Designing a minibinder against a type-4 uracil-DNA glycosylase

A tryptophan, with its broad aromatic ring and hydrogen-bonding ring nitrogen, is the most distinctive residue of this mostly helical site. Around it lie leucines, methionines and several charged side chains. The target is a type-4 uracil-DNA glycosylase from Gammaproteobacteria, possibly a single domain of it, and the binder has 88 residues. All structures and changes in binding described here are predicted, not measured.

Target sequence: MDNTTRLQYLSAMGIDVWVPRIIAENTEIEAMASDAAKDSWSSLHTEMRACQQCDLCQTRQQVVIGAGNQHADYMWITEAPGLEEEQQGLPFADDSAELLTEMLRAMQLSREQVYITHIVKCRPPEDRDPKAQELVACDAFLQRQIALIQPKVLIAVGRIAAHKLLQSKAPLADLRGIEHQFSGVPLITMYHPAYLLRSLTEKSKAWQDMQMALTLLNKYKK

Starting binder: MEESEEDSEESKEELEEILEEISEDPDFQEIYKKMKELIKNGVSTKELLEQLLRYFRFMRKLDKENPDLVRRIRRFERRLRRILRRMR

The starting design lays its third helix across the site, with Tyr55 and Phe58 against that tryptophan, the target's Trp207. Throughout, every change is in the binder, and residues numbered 98 or higher belong to the target.

Trial 1 makes the changes E6D, D63S and R79L in the starting design. Glu6 and Arg79 have no lasting contact with the target, while Asp63, in a loop, forms a salt bridge with Lys203. Predicted binding is improved, and the variant becomes the running best. Ser63 only grazes Leu200 and Lys203, and Asp6 and Leu79 stay out of contact. Elsewhere, Asp27 reaches Leu200, Arg54 reaches Trp207 and Phe58 trades Ala206 for Lys203, while Glu30 loses its hydrogen bond to Ser204 and Leu62 leaves Leu200. The salt bridge appears dispensable, but no single change can be credited.

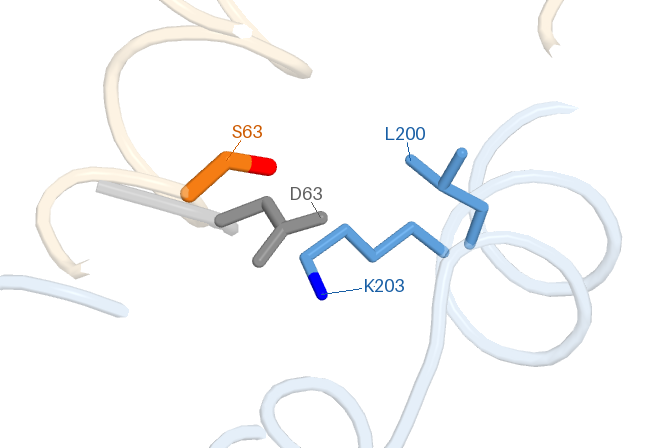
D63S beside the target's Leu200 and Lys203, with the old side chain gray, the new one orange and target residues blue. These views use one predicted model apiece and draw its polar contacts as dashes; the text follows the consensus of the predictions, so the two can differ.

Trial 2 combines K61Q, L62I and K64P. Lys61 rests against Glu102, Leu62 touches Leu99, Leu196 and Lys203, and Lys64 pairs with Glu98. The variant is predicted to bind worse and is dropped. Gln61 still meets Glu102, but Ile62 misses Leu196 and Pro64 gives up the salt bridge. Arg57 also loses its bridge to Glu102, although Glu65 gains one to Lys203. Poorer hydrophobic contact and less positive charge facing the target's glutamates may both contribute.

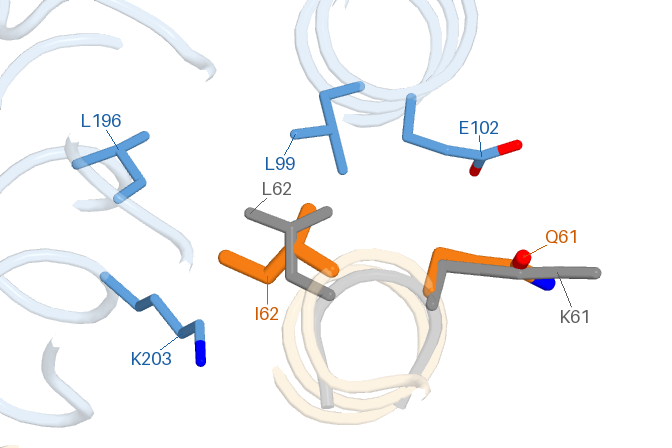
L62I and K61Q with the target's Leu99, Glu102, Leu196 and Lys203.

Trial 3 introduces R54K and F58L. Arg54 lies against Gln108 and Trp207, and Phe58 sits among Met103, Ala106, Lys203, Trp207 and Met210. The pair is computed to be strongly unfavorable and is discarded. The binder can no longer be placed reliably, so its new contacts are unknown. Leucine may be too small for the space the ring fills, and lysine lacks arginine's flat packing surface.

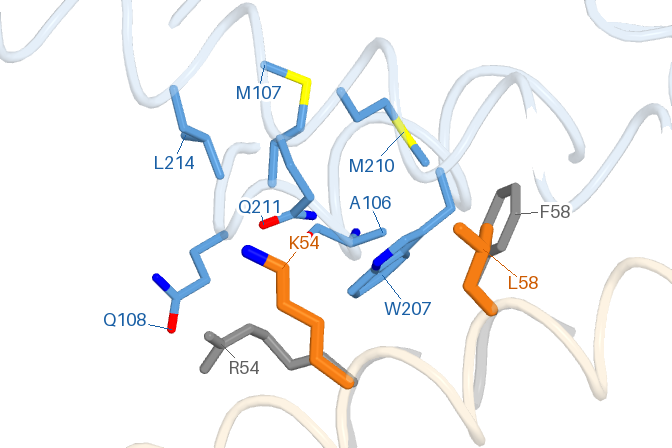
F58L and R54K overlaid on the earlier design's pose, near the target's Ala106, Gln108, Trp207 and Met210.

Trial 4 pairs E30D with F58Y. Glu30, on the second helix, only brushes Ser204 and Gln208, while Phe58 occupies the largely hydrophobic patch beside Trp207. This design is predicted to bind better and takes over as the running best. Asp30 sits against Ser204 and hydrogen-bonds to it. Tyr58 keeps most of the ring's contacts and adds a hydrogen bond to the backbone of Lys203. Either new bond could account for the gain.

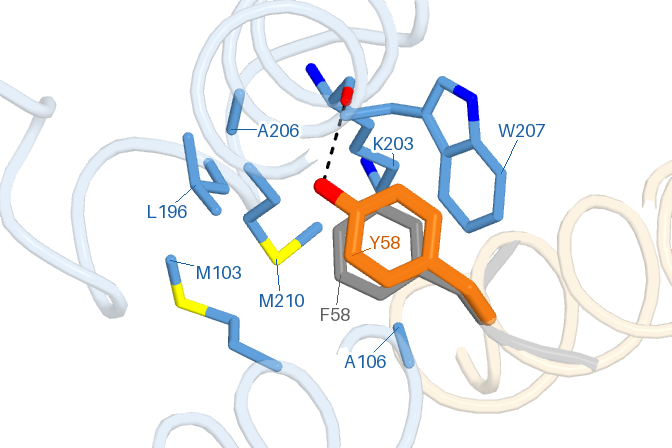
F58Y among the target's Met103, Ala106, Lys203, Trp207 and Met210.

Trial 5 tests K34Q alone. Lys34, also on the second helix, makes no consistent contact with the target. The change is predicted to be beneficial and is carried forward. Gln34 forms a hydrogen bond with Trp207. The likely reason is that its amide oxygen can accept a bond from the tryptophan's ring NH, which lysine's charged amine cannot do.

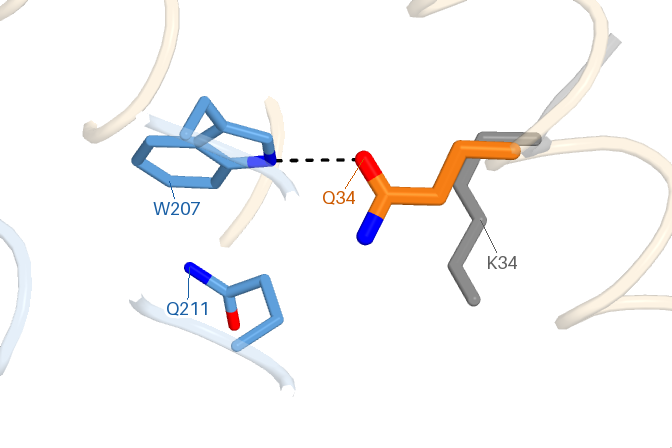
K34Q next to the target's Trp207 and Gln211.

Trial 6 makes K46R on the third helix, where Lys46 does not engage the target. Predicted binding is essentially unchanged, and the running best stands. Arg46 is equally out of contact, so exchanging one positive side chain for another probably goes unnoticed at the interface.

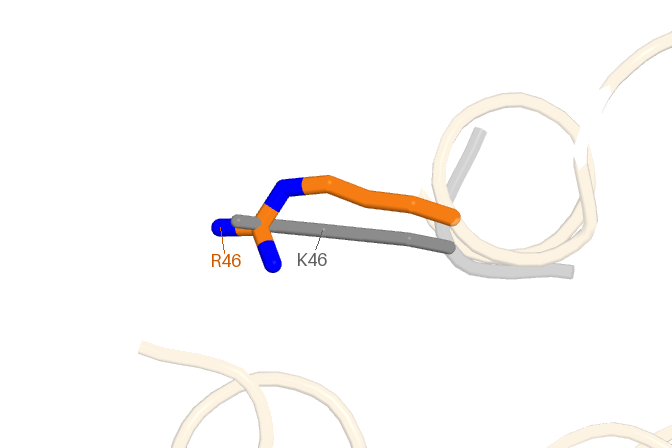
K46R, with no target residue near enough to draw.

Trial 7 brings together Q34H and Y55V. Gln34 hydrogen-bonds to Trp207, and Tyr55 leans on the same residue. Predicted binding is sharply reduced, and neither change is kept. No dependable arrangement of the complex emerges. Histidine may not reproduce the amide's geometry, and valine is much smaller than tyrosine and less suited to a helix, so the hold on Trp207 could suffer at both positions.

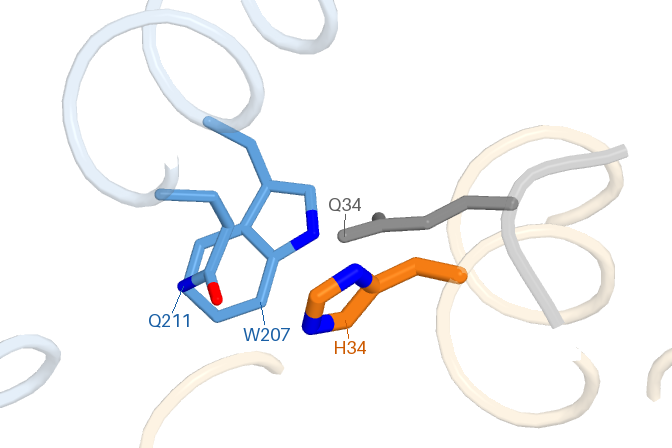
Q34H with the target's Trp207 and Gln211.

Trial 8 changes the fourth helix with L80I. Leu80 has no regular partner on the target. The change is predicted to be neutral and is not adopted. Ile80 finds no partner either, and a similar hydrophobic residue away from the site presumably alters little.

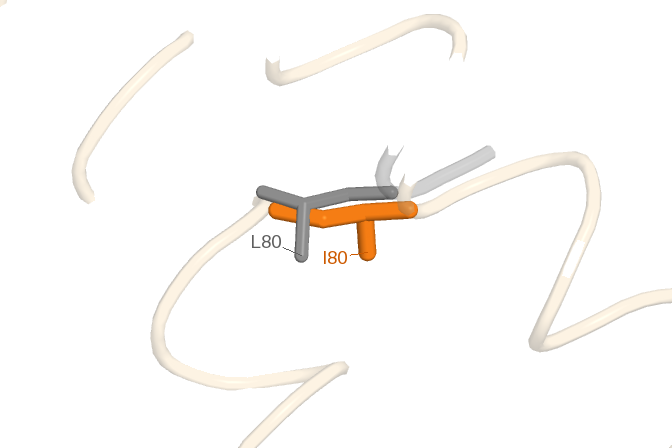
L80I, with no target residue within drawing range.

Trial 9 applies D27V and Q34M. Asp27, in a loop, touches Leu200, and Gln34 supplies the hydrogen bond to Trp207. The variant is predicted to bind far worse and is set aside. Val27 still touches Leu200, and Met34 lies against Trp207 and Gln211, but the hydrogen bond is gone and Met59 loses contact with Leu200. Together with trial 5, this suggests that position 34 benefits from a good acceptor more than from hydrophobic bulk. Removing Asp27 could also disturb its loop.

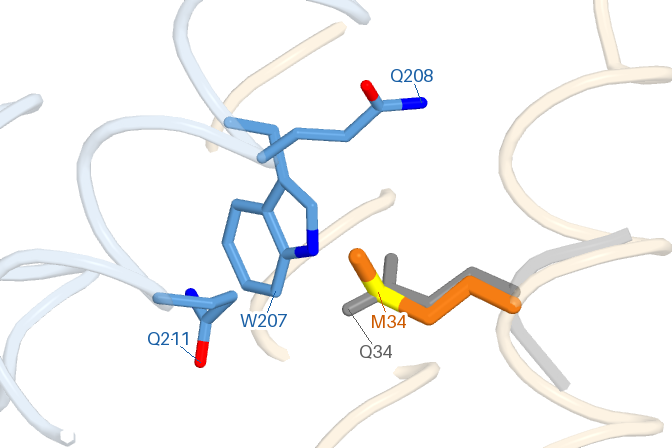
Q34M beside the target's Trp207, Gln208 and Gln211.

Trial 10 makes the single change L62V. Leu62, near the end of the third helix, contacts Leu99, Leu196 and Lys203. The change is computed to be unfavorable, so leucine stays. Val62 retains Leu99 and Lys203 but falls short of Leu196, and new contacts with Lys203 from Ser63 and Glu65 do not compensate. Ile62 missed the same residue in trial 2, which suggests that side chains branching close to the backbone lack the reach or shape needed here.

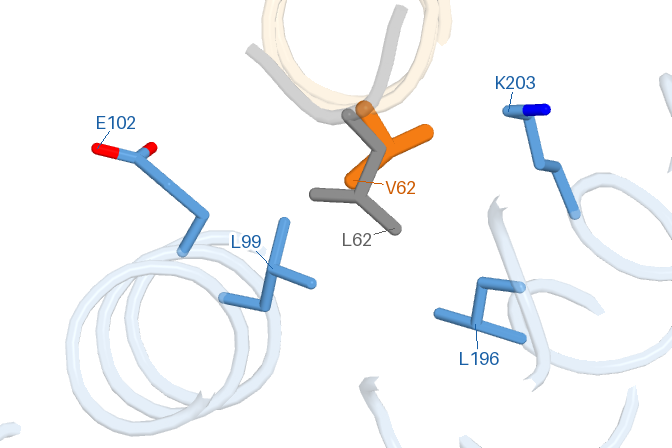
L62V with the target's Leu99, Glu102, Leu196 and Lys203.

Trial 11 combines K61R and L69F. Lys61 lies against Glu102, and Leu69, on the fourth helix, against Leu200. Predicted binding stays about level, and the running best is retained. Arg61 forms a salt bridge with Glu102 but also comes close to the like-charged Arg105, while Arg57 gives up both of those interactions. One binder arginine seems simply to take over from another. Phe69 touches Leu200 as leucine did.

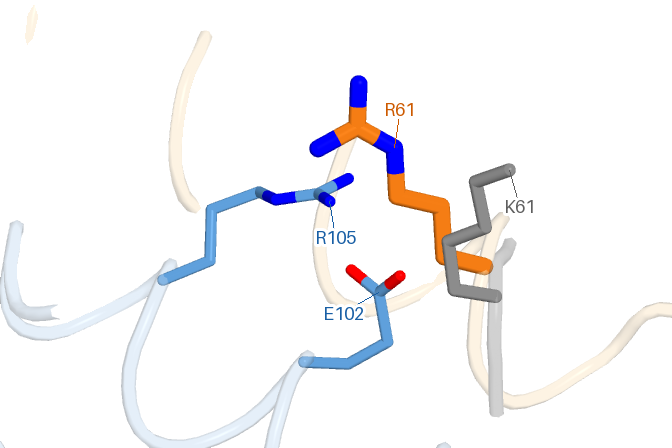
K61R facing the target's Glu102 and Arg105.

Trial 12 tests Q51I with Y58F. Gln51 rests on Trp207, and Tyr58 fills its patch, Met103 included, while bonding to the Lys203 backbone. The combination is predicted to be neutral and is not carried forward. Ile51 only skims Trp207, Phe58 keeps the packing without the hydrogen bond, and Asp30 sits less closely against Ser204. Unless the changes offset each other, the ring at position 58 matters more than its hydroxyl. That hints, without proving it, that Asp30 contributed to the gain in trial 4.

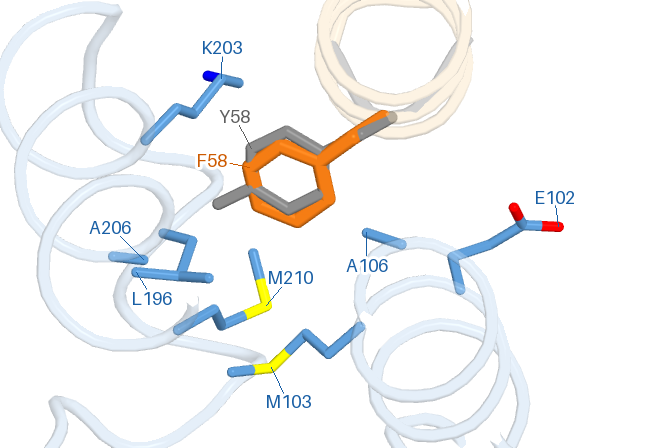
Y58F among the target's Met103, Ala106, Lys203 and Met210.

Trial 13 pairs Q51I with Y55I. Gln51 and Tyr55, a helical turn apart, both touch Trp207. The pair is predicted to be severely deleterious and is rejected. The binder's position on the target becomes uncertain. Because Q51I was tolerated in trial 12, suspicion falls mainly on Y55I: isoleucine is hydrophobic, but probably cannot replace a flat ring against the tryptophan.

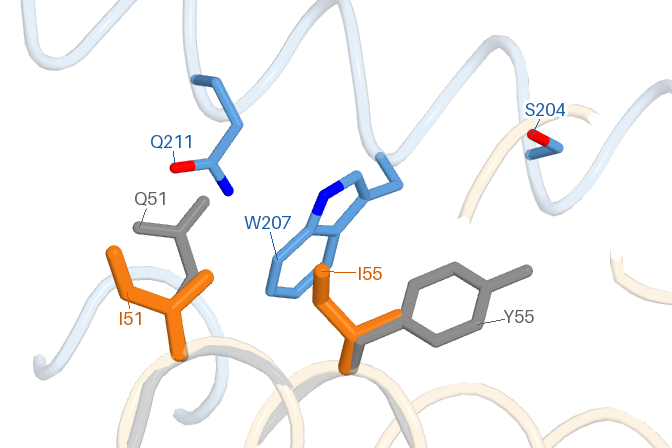
Y55I and Q51I overlaid on the earlier design's pose, with the target's Ser204, Trp207 and Gln211.

Trial 14 makes L69V, shortening a side chain that touches Leu200. Predicted binding is much the same, and Leu69 is kept. Val69 maintains the contact, though Asp30 again eases away from Ser204. With phenylalanine also tolerated in trial 11, this position appears to accept hydrophobic residues of quite different sizes.

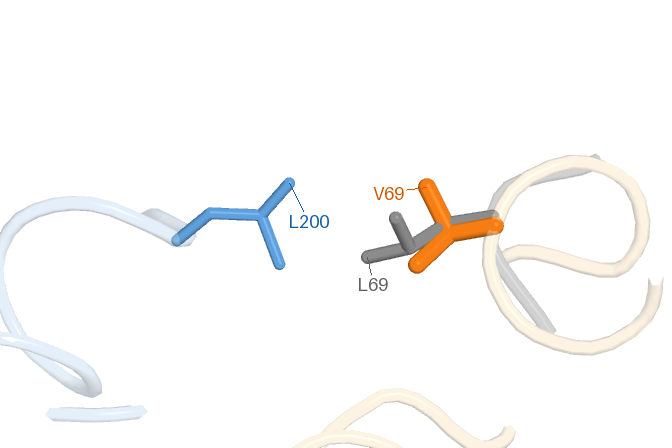
L69V beside the target's Leu200.

Trial 15 introduces Y55V and R57D. Tyr55 lies on Trp207, while Arg57 forms a salt bridge with Glu102 and rests against the like-charged Arg105. The design is predicted to bind much worse and is dropped. Val55 still touches Trp207, and Asp57 pairs with Arg105 instead of Glu102. Lys61 now lies near Arg105, and Gln34 gains a hydrogen bond to Ser204. The contacts alone do not explain so large a loss. The missing ring at position 55 is a plausible cause, as in trials 7 and 13, but the charge reversal may share the blame.

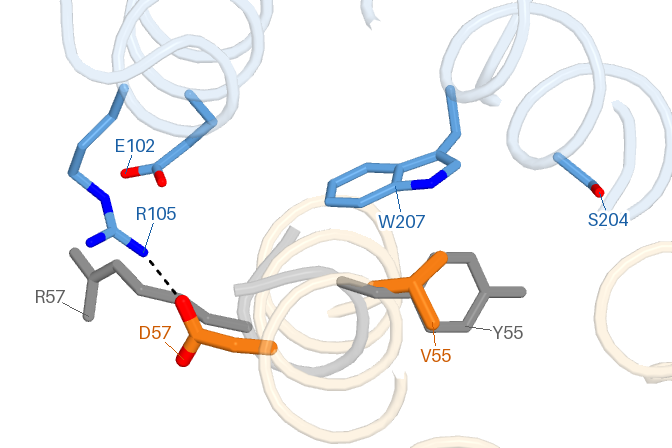
R57D and Y55V with the target's Glu102, Arg105, Ser204 and Trp207.

Trial 16 combines D30R, Y55N and M59I. Asp30 hydrogen-bonds to Ser204, Tyr55 contacts Trp207, and Met59 lies across Leu200 and Lys203. Predicted binding is greatly reduced, and the running best stays in place. No trustworthy model of the complex results. The tyrosine ring is again absent, but a long, positive arginine may also be a poor substitute for a short acceptor, and isoleucine may fit less well than flexible methionine. These effects cannot be separated.

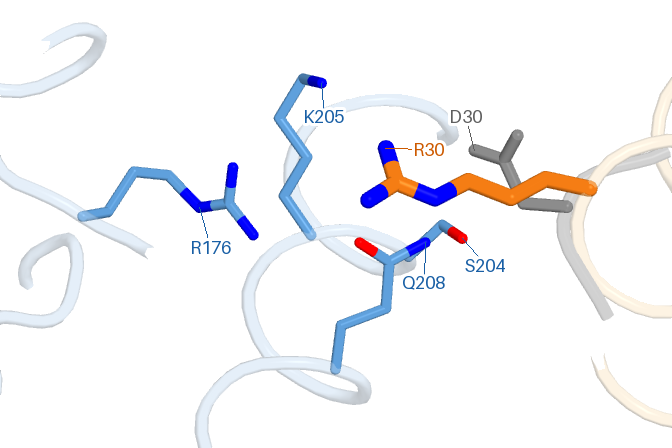
D30R overlaid on the earlier design's pose, near the target's Arg176, Ser204, Lys205 and Gln208.

The best design overall comes from trial 5 and carries E6D, E30D, K34Q, F58Y, D63S and R79L. It is predicted to bind far better than the starting design, and its interface is modelled with confidence.

Final binder: MEESEDDSEESKEELEEILEEISEDPDFQDIYKQMKELIKNGVSTKELLEQLLRYFRYMRKLSKENPDLVRRIRRFERLLRRILRRMR

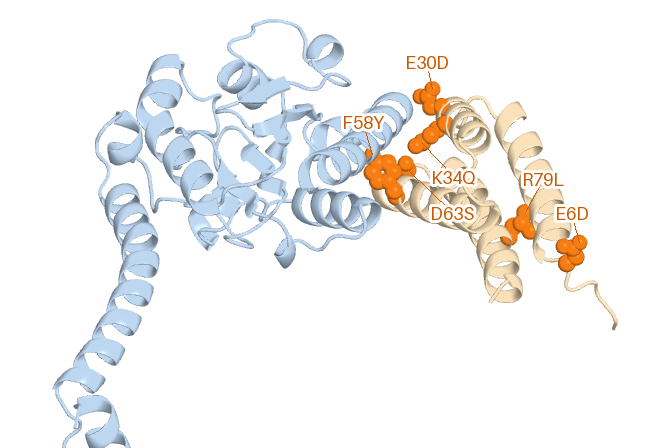
The whole final complex, with the target pale blue, the binder pale orange and side chains that differ from the start as orange spheres.

The predictions favor a binder that surrounds the target's Trp207, with tyrosine at position 55, phenylalanine or tyrosine at 58, and a glutamine at 34 to hydrogen-bond to it. They favor leucine at 62, reaching both Leu99 and Leu196. Asp30 against the target's Ser204 and positive side chains facing Glu98 and Glu102 are consistent with good predicted binding, though none was tested alone. Position 69 tolerates various hydrophobic residues, and conservative changes at 46 and 80 make little computed difference.

The predictions argue against shortening Leu62 and against trading Gln34 for histidine or methionine, although those two replacements came with other changes. Above all, they disfavor non-aromatic residues at 55 and 58: every variant lacking either ring, always alongside other changes, is predicted to bind far worse.